Side-chain swaps in a minibinder against a peptidyl-prolyl isomerase

The surface our binder covers has two main parts: a pocket lined with aromatic residues and methionine, and an exposed hairpin with hydrophobic strands and an acidic tip. Both belong to a peptidyl-prolyl cis-trans isomerase from Coriobacteriia.

Here is the target: MNMDLGSTVTLVYTGKLEDGTVFGYATEENPMVFQTGMDMAIDGFEKEILAMEGIEGEKKTFTVGQYDAYGEYLDDYVAVIPTHQIPKRDIKVGSRLWMANDEGEPTLGTVIEIEGGNAKFDLNHPLAGKDLTFEVEIKSVEAAPENFVSEHEKRQHMKEQSKLLGGDQGESYR

And here is the starting binder, 63 residues long: MLEALKRYLEKYEELEEKGFAGLYSPSILVKDFKEEIREEFNKSKDYLFEFKTKGKKWRFYPN

The predicted pose of the binder on its target:
Amino acid sequence: MNMDLGSTVTLVYTGKLEDGTVFGYATEENPMVFQTGMDMAIDGFEKEILAMEGIEGEKKTFTVGQYDAYGEYLDDYVAVIPTHQIPKRDIKVGSRLWMANDEGEPTLGTVIEIEGGNAKFDLNHPLAGKDLTFEVEIKSVEAAPENFVSEHEKRQHMKEQSKLLGGDQGESYR
Amino acid sequence: MLEALKRYLEKYEELEEKGFAGLYSPSILVKDFKEEIREEFNKSKDYLFEFKTKGKKWRFYPN
């Protein structure tokens, strides 16, 4: 009765934080479309969608805990930068600055405090440390392609090859 | 701004418009751009500031 892994799902949703703040949504005019089994959505969301029957109009409300979403908030991801190094227009709480690191990873740094000639930049995902509640409705489901191989299965195969080849323990996720 | 980072941001914005706000797995989006961003990071001098946190060097590149 569950959706096939590899199905492409079109859905609408409203996403809320514990305090009722809406953090995201998709509407019939601009719906979310994703293929299950491709690690396109956060793990907890995909698990709950896969458990649905997958019938047009099917609705579900569920909560994804932080460890199946964006993980815990890390205080170590807050940096202090002298404001004279920051463009004047960005010297305010709430400013968002796109950055990259020496491993090629982009992130959105957010100014969370300005004090004493310094700004604190938060490099955490905006939803880190938060439980996420979703109200979803299925609009359509396209069947999985023949011979679909999930990202999970691909990772298991690569793990087995790495054991045989003396081990590249590539990055774990997030 | 690094060219690869610019392409990443364009894709990020596209996904936001498709209703992925707050739902898209960062690992999939970053995967296609990571090596190019790293190579450009190592070559470019056009950043305004740099700092370290958690053993990684972070740079802000203006538009």

Every structure and every change in binding is computed, not measured. Each candidate is built on the best design so far, which we call the template.

1. Binding to the target after Phe49Tyr is predicted to improve. On the binder's first strand, phenylalanine touches target Ile81, Gln85, Leu97, Met99 and Phe121, while tyrosine lies against Ile81, Pro82 and Gln85. Its hydroxyl may suit the polar surroundings of Gln85, though no hydrogen bond appears. This candidate becomes the template.

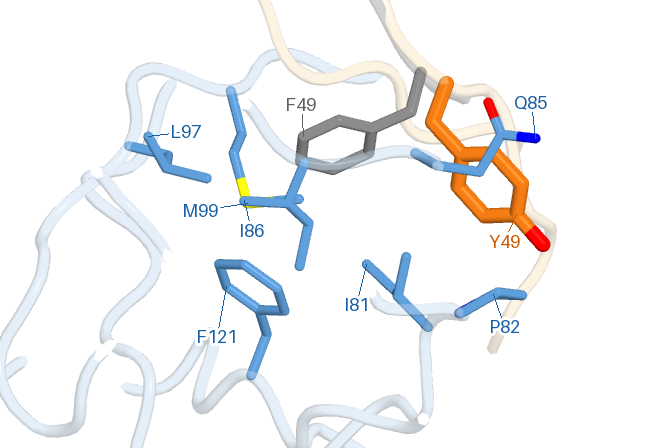
Phe49Tyr, old side chain gray and new orange, with target residues including Ile81, Pro82 and Gln85 in blue. In every panel, a dashed line is a polar contact in that particular model; the text goes by what most predictions agree on, which may be fewer bonds.

2. With Gly22Trp and Ile37Asn in place, the binder is expected to underperform the template. Tryptophan adds loop contacts with target Tyr13, Phe23 and Phe134, while asparagine, in the third helix, hydrogen-bonds to target Gly104 but loses Pro106. Either a crowded pocket or lost hydrophobic contact could be responsible.

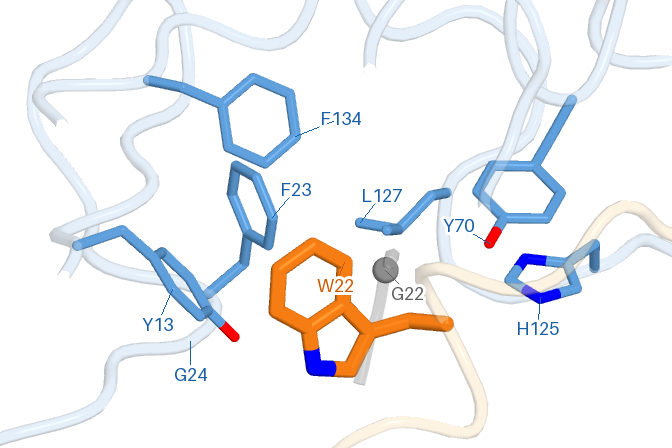
Gly22Trp among target Tyr13, Phe23, Tyr70 and Phe134.

3. When Ile28Tyr and Phe60Leu enter the template, predicted binding improves. In the second helix, tyrosine keeps target Asp39 and also reaches Met40. On the second strand, leucine retains target Leu97 and Met99 but releases Ile81, Gln85 and Ile86. We cannot divide the credit, and both swaps carry forward.

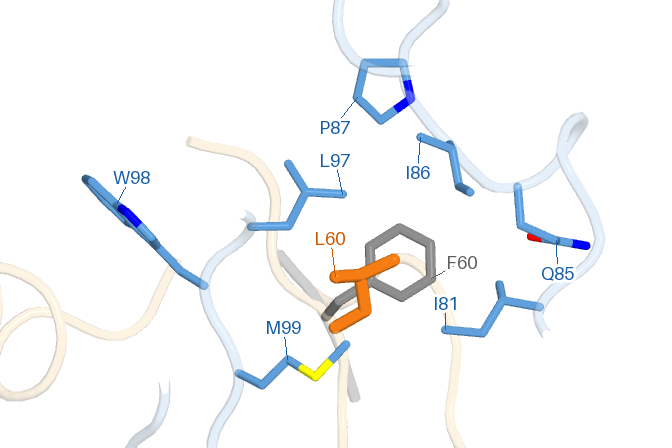
Phe60Leu beside target Ile81, Leu97 and Met99.

4. Modelled binding after Tyr8Arg and Tyr28His is reduced. Arginine gives up the first-helix tyrosine's contact with target Pro106. Histidine still touches target Met40 and hydrogen-bonds to the Asp39 backbone. The first helix also loses target Ala100 and Leu108, so the cost may lie there.

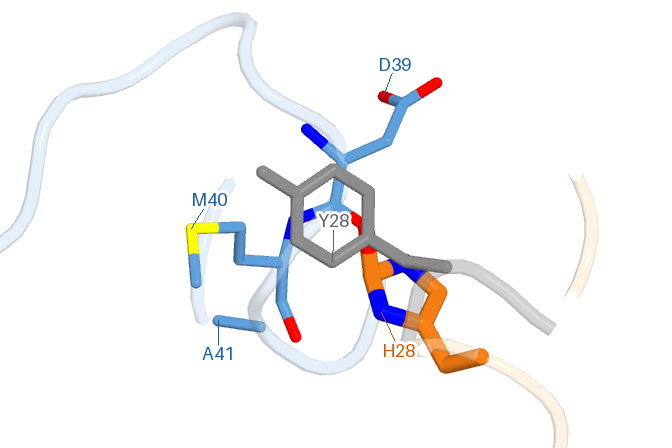
Tyr28His near target Asp39 and Met40, with the old binder laid onto the new pose.

5. With Tyr28Glu and Phe51Ile, the binder is predicted to trail the template. Glutamate loses target Met40 and brings a negative charge close to Asp39, where repulsion is plausible. On the first strand, isoleucine keeps target Ala79 and Met99 but loses Ile81 and Leu123.

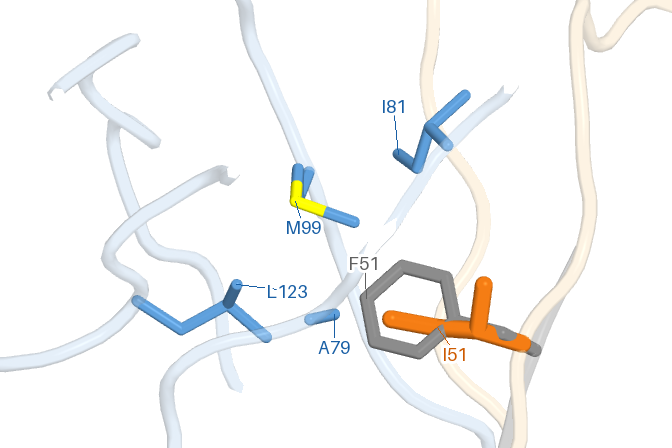
Phe51Ile among target Ala79, Ile81, Met99 and Leu123.

6. When Lys11Leu and Asn63Leu are introduced, computed binding holds steady. Binder position 11 has no lasting target contact either way, and the terminal leucine only grazes target Trp98, where asparagine rested. Binder Tyr8 and Tyr12 pick up that ring, perhaps compensating. Neither swap is kept.

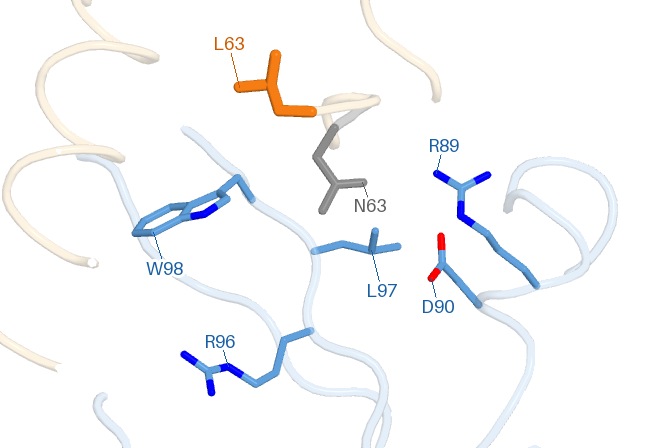
Asn63Leu near target Arg96, Leu97 and Trp98.

7. Binding after Tyr28Glu and Tyr49Phe is predicted to weaken. Glutamate again touches target Asp39 without reaching Met40. Phenylalanine keeps tyrosine's neighbours, target Ile81, Pro82 and Gln85, so the contacts do not reveal what the hydroxyl contributes.

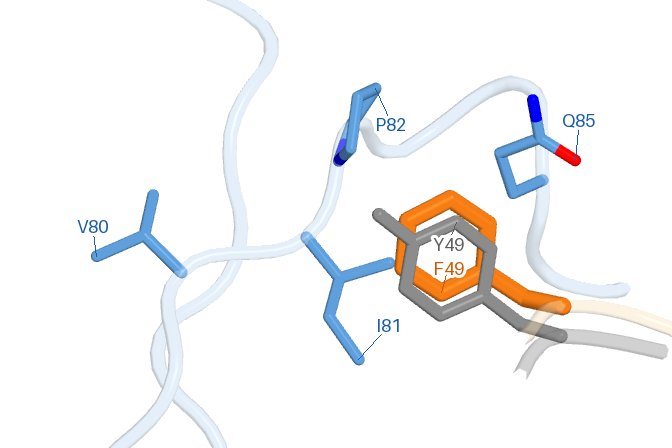
Tyr49Phe against target Ile81, Pro82 and Gln85.

8. With Glu17Ser and Tyr28Ile, the modelled binder underperforms the template. Binder Glu17 only brushes target Tyr25, and serine finds no stable partner. Isoleucine loses target Met40, which hints that the ring at position 28 matters, although several first-helix contacts disappear too.

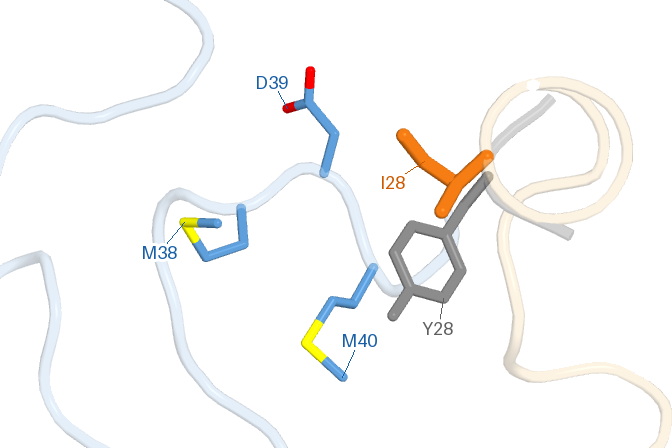
Tyr28Ile beside target Met38, Asp39 and Met40.

9. When Phe20Trp and Phe41Tyr are introduced, predicted binding stays level. The loop ring at position 20 still meets target Ala26, Pro31 and Met32, and the third-helix ring at 41 still covers target Ala100 through Asp102. Both sites seem to accept another aromatic, and the template stands.

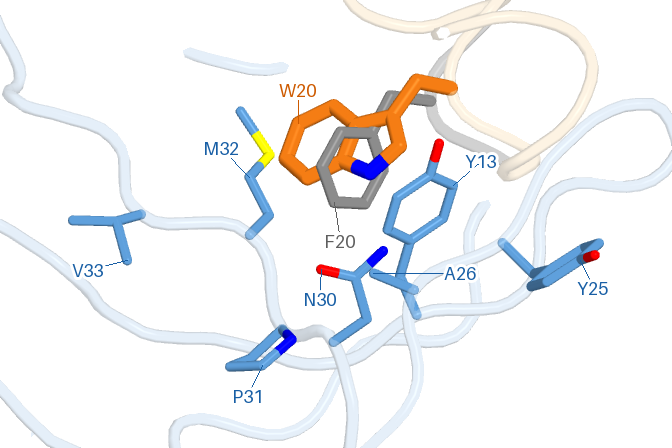
Phe20Trp against target Ala26, Pro31 and Met32.

10. Computed binding after Phe41Asn and Leu48His is reduced. Asparagine exchanges the ring's packing across target Ala100, Asn101 and Asp102 for a hydrogen bond to the Asn101 backbone. Histidine, like leucine, rests on target Pro87, so the missing ring is the likelier cause.

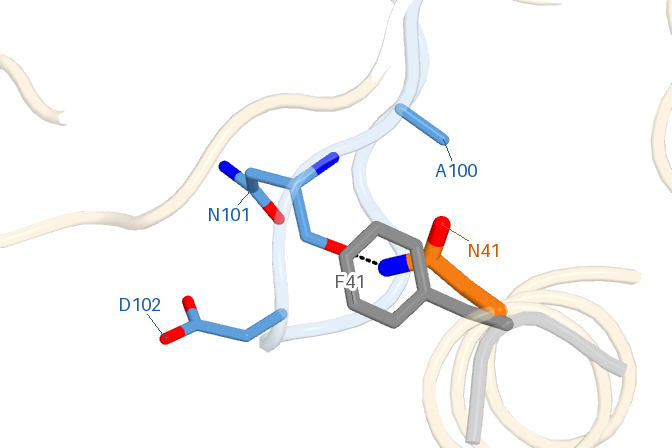
Phe41Asn beside target Ala100, Asn101 and Asp102.

11. With Leu5Glu and Tyr24Phe, the binder is expected to fall behind the template. Leucine in the first helix sits against target Ala100 and Pro106, a nonpolar patch that glutamate hardly engages. In the loop, phenylalanine keeps the backbone hydrogen bond to target Tyr70 but loses Met32 and Met40. Either loss could contribute.

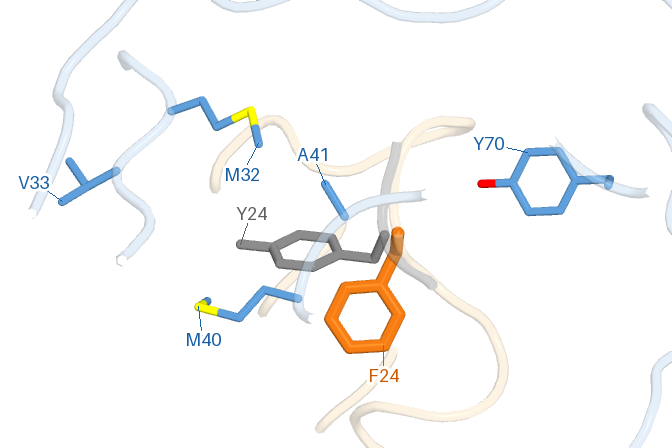
Tyr24Phe near target Met32, Met40 and Tyr70.

12. When Leu9Lys and Lys34Ile enter the template, predicted binding improves. Lys9 keeps target Trp98 but loses Leu108, while binder Leu5, Tyr8 and Tyr12 gather on that tryptophan. Ile34 stays on target Gly104 and forfeits a salt bridge to Glu105. Closer packing around Trp98 may help, but similar contacts appear in candidates that bring no gain. Both swaps carry forward.

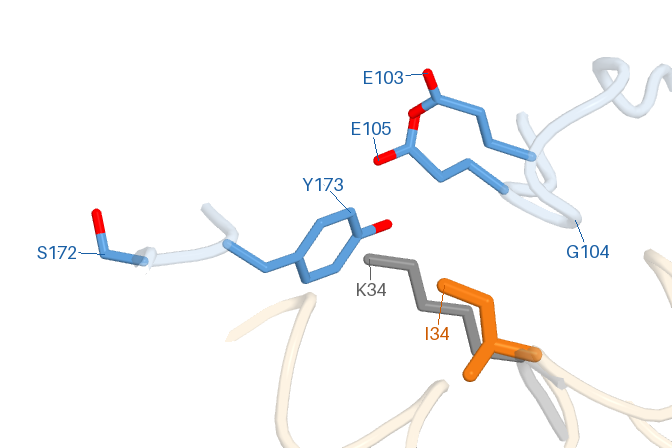
Lys34Ile beside target Glu103, Gly104 and Glu105.

13. Binding after Tyr8Glu and Leu60Tyr is predicted to fall sharply. Glutamate keeps target Pro106 but loses Trp98. Tyrosine at position 60 reaches target Pro87 and hydrogen-bonds to Asp90, but gives up Phe121. Charge on a hydrophobic face, extra bulk on the strand, or both may be to blame.

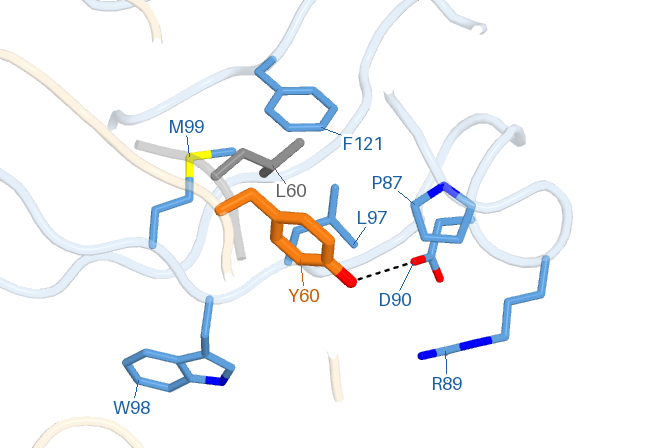
Leu60Tyr among target Pro87, Asp90, Leu97 and Phe121.

14. With Leu23Asn alone, the binder matches the template in predicted binding. Inside the pocket, asparagine retains target Tyr13, Met32 and Phe45, along with backbone hydrogen bonds to Ile42 and Tyr70. A new hydrogen bond to Tyr13 may offset the cost of burying an amide. The template keeps leucine.

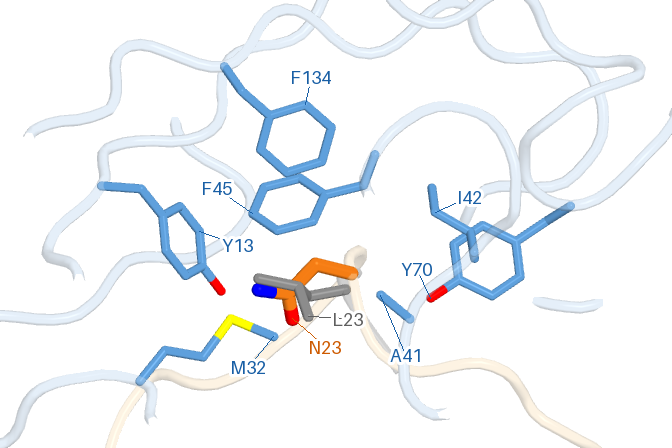
Leu23Asn among target Tyr13, Met32, Ile42 and Phe45.

15. Modelled binding after Phe51Ala and Lys54Leu is about the same. Alanine gives up the ring's packing against target Ala79, Ile81, Met99 and Leu123, and leucine stays beside target Asp76 without the salt bridge. New contacts, including a hydrogen bond from binder Thr53 to the target's Val78 backbone, may compensate. Neither swap is kept.

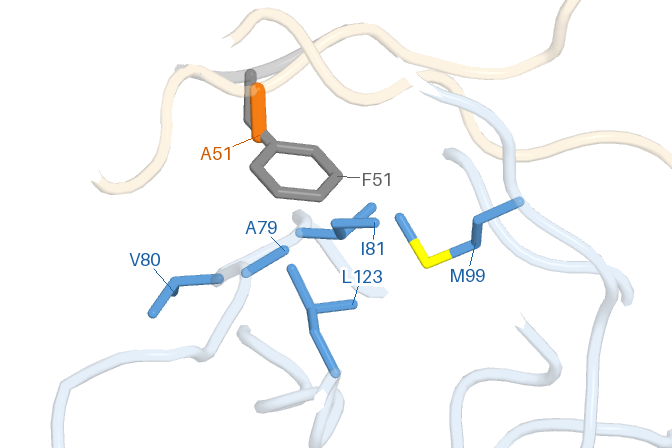
Phe51Ala near target Ala79, Val80 and Ile81.

16. With Phe51Ile and Asn63Trp, the binder is predicted to underperform the template. Isoleucine loses target Ile81. Tryptophan loses asparagine's hydrogen bond to the target's Arg96 backbone and its contact with Leu97. Since the previous candidate tolerates alanine at 51, suspicion leans toward the terminal swap, though it is not isolated.

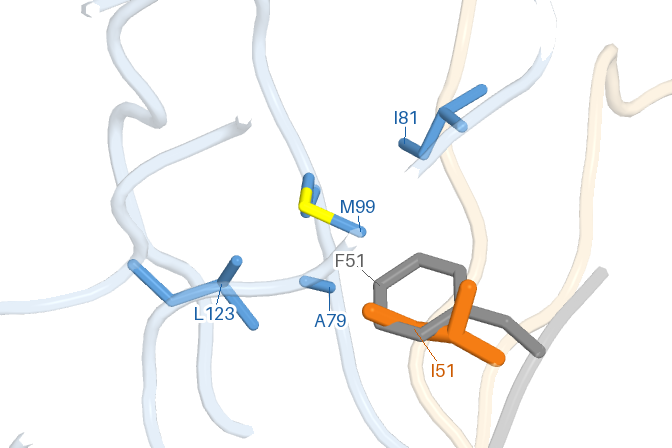
Phe51Ile beside target Ala79, Ile81, Met99 and Leu123.

17. When Ala21Met and Tyr24Gln are introduced, computed binding holds steady. Glutamine loses target Met32 and Met40, but the two loop positions keep their backbone hydrogen bonds to target Tyr13 and Tyr70, respectively. The backbone may matter more here than the side chains. The template is unchanged.

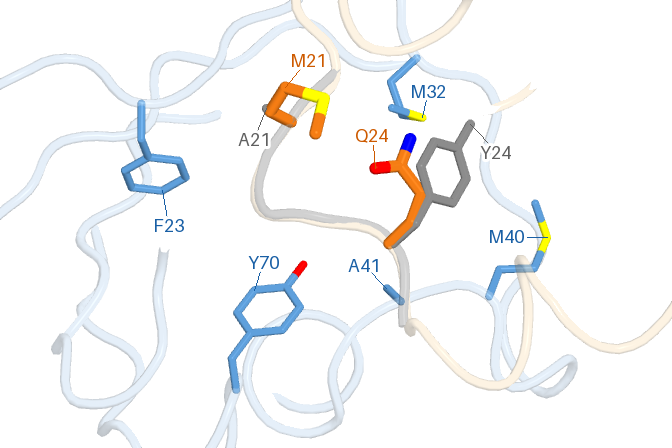
Tyr24Gln and Ala21Met with target Phe23, Met32, Met40 and Tyr70.

18. Predicted binding after Phe41Lys and Tyr49Phe is reduced. Lysine forms a salt bridge with target Asp102 but loses Ala100, while phenylalanine keeps target Ile81, Pro82 and Gln85. Earlier candidates suggest that both the ring at 41 and the hydroxyl at 49 could be missed.

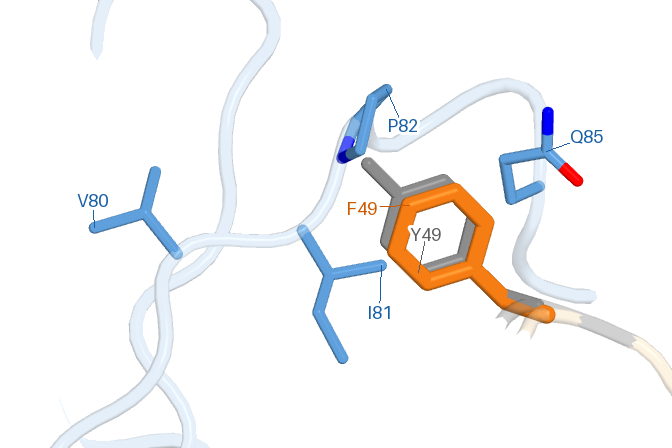
Tyr49Phe beside target Val80, Ile81, Pro82 and Gln85.

The best design overall is candidate 12, which carries Leu9Lys, Ile28Tyr, Lys34Ile, Phe49Tyr and Phe60Leu. It is predicted to bind far better than the start, with a confidently modelled interface.

Here is its sequence: MLEALKRYKEKYEELEEKGFAGLYSPSYLVKDFIEEIREEFNKSKDYLYEFKTKGKKWRLYPN

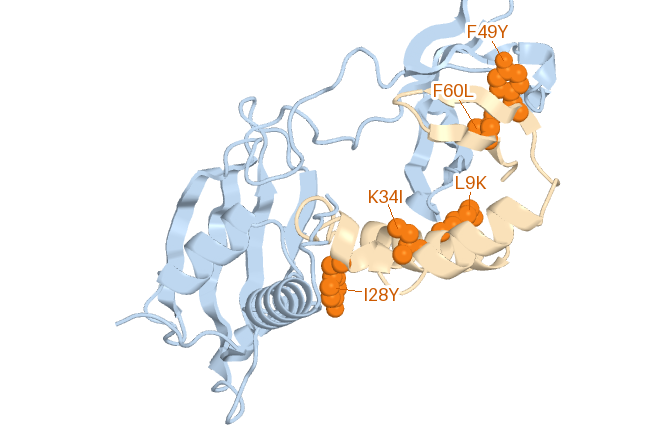
The final complex, target pale blue and binder pale orange, with side chains that differ from the start as orange spheres.

So what does this target want? At the pocket, the predictions favor a binder loop, positions 19 to 25, held by backbone hydrogen bonds, with an aromatic at 20 and leucine or asparagine at 23. Just beyond it they favor Tyr28, spanning target Asp39 and Met40.

At the hairpin, they favor backbone pairing through binder positions 57, 59 and 61, with Leu5, Tyr8, Lys9 and Tyr12 around target Trp98. They also favor Ile34, an aromatic at 41, Leu60 and, nearby, Tyr49, the only gain traced to a single swap.

The predictions argue against glutamate at binder positions 5, 8 or 28, tryptophan at 22 or 63, isoleucine at 51, tyrosine at 60, and trading the ring at 41 for a polar contact. Each of those warnings rests on paired swaps, so treat it as provisional.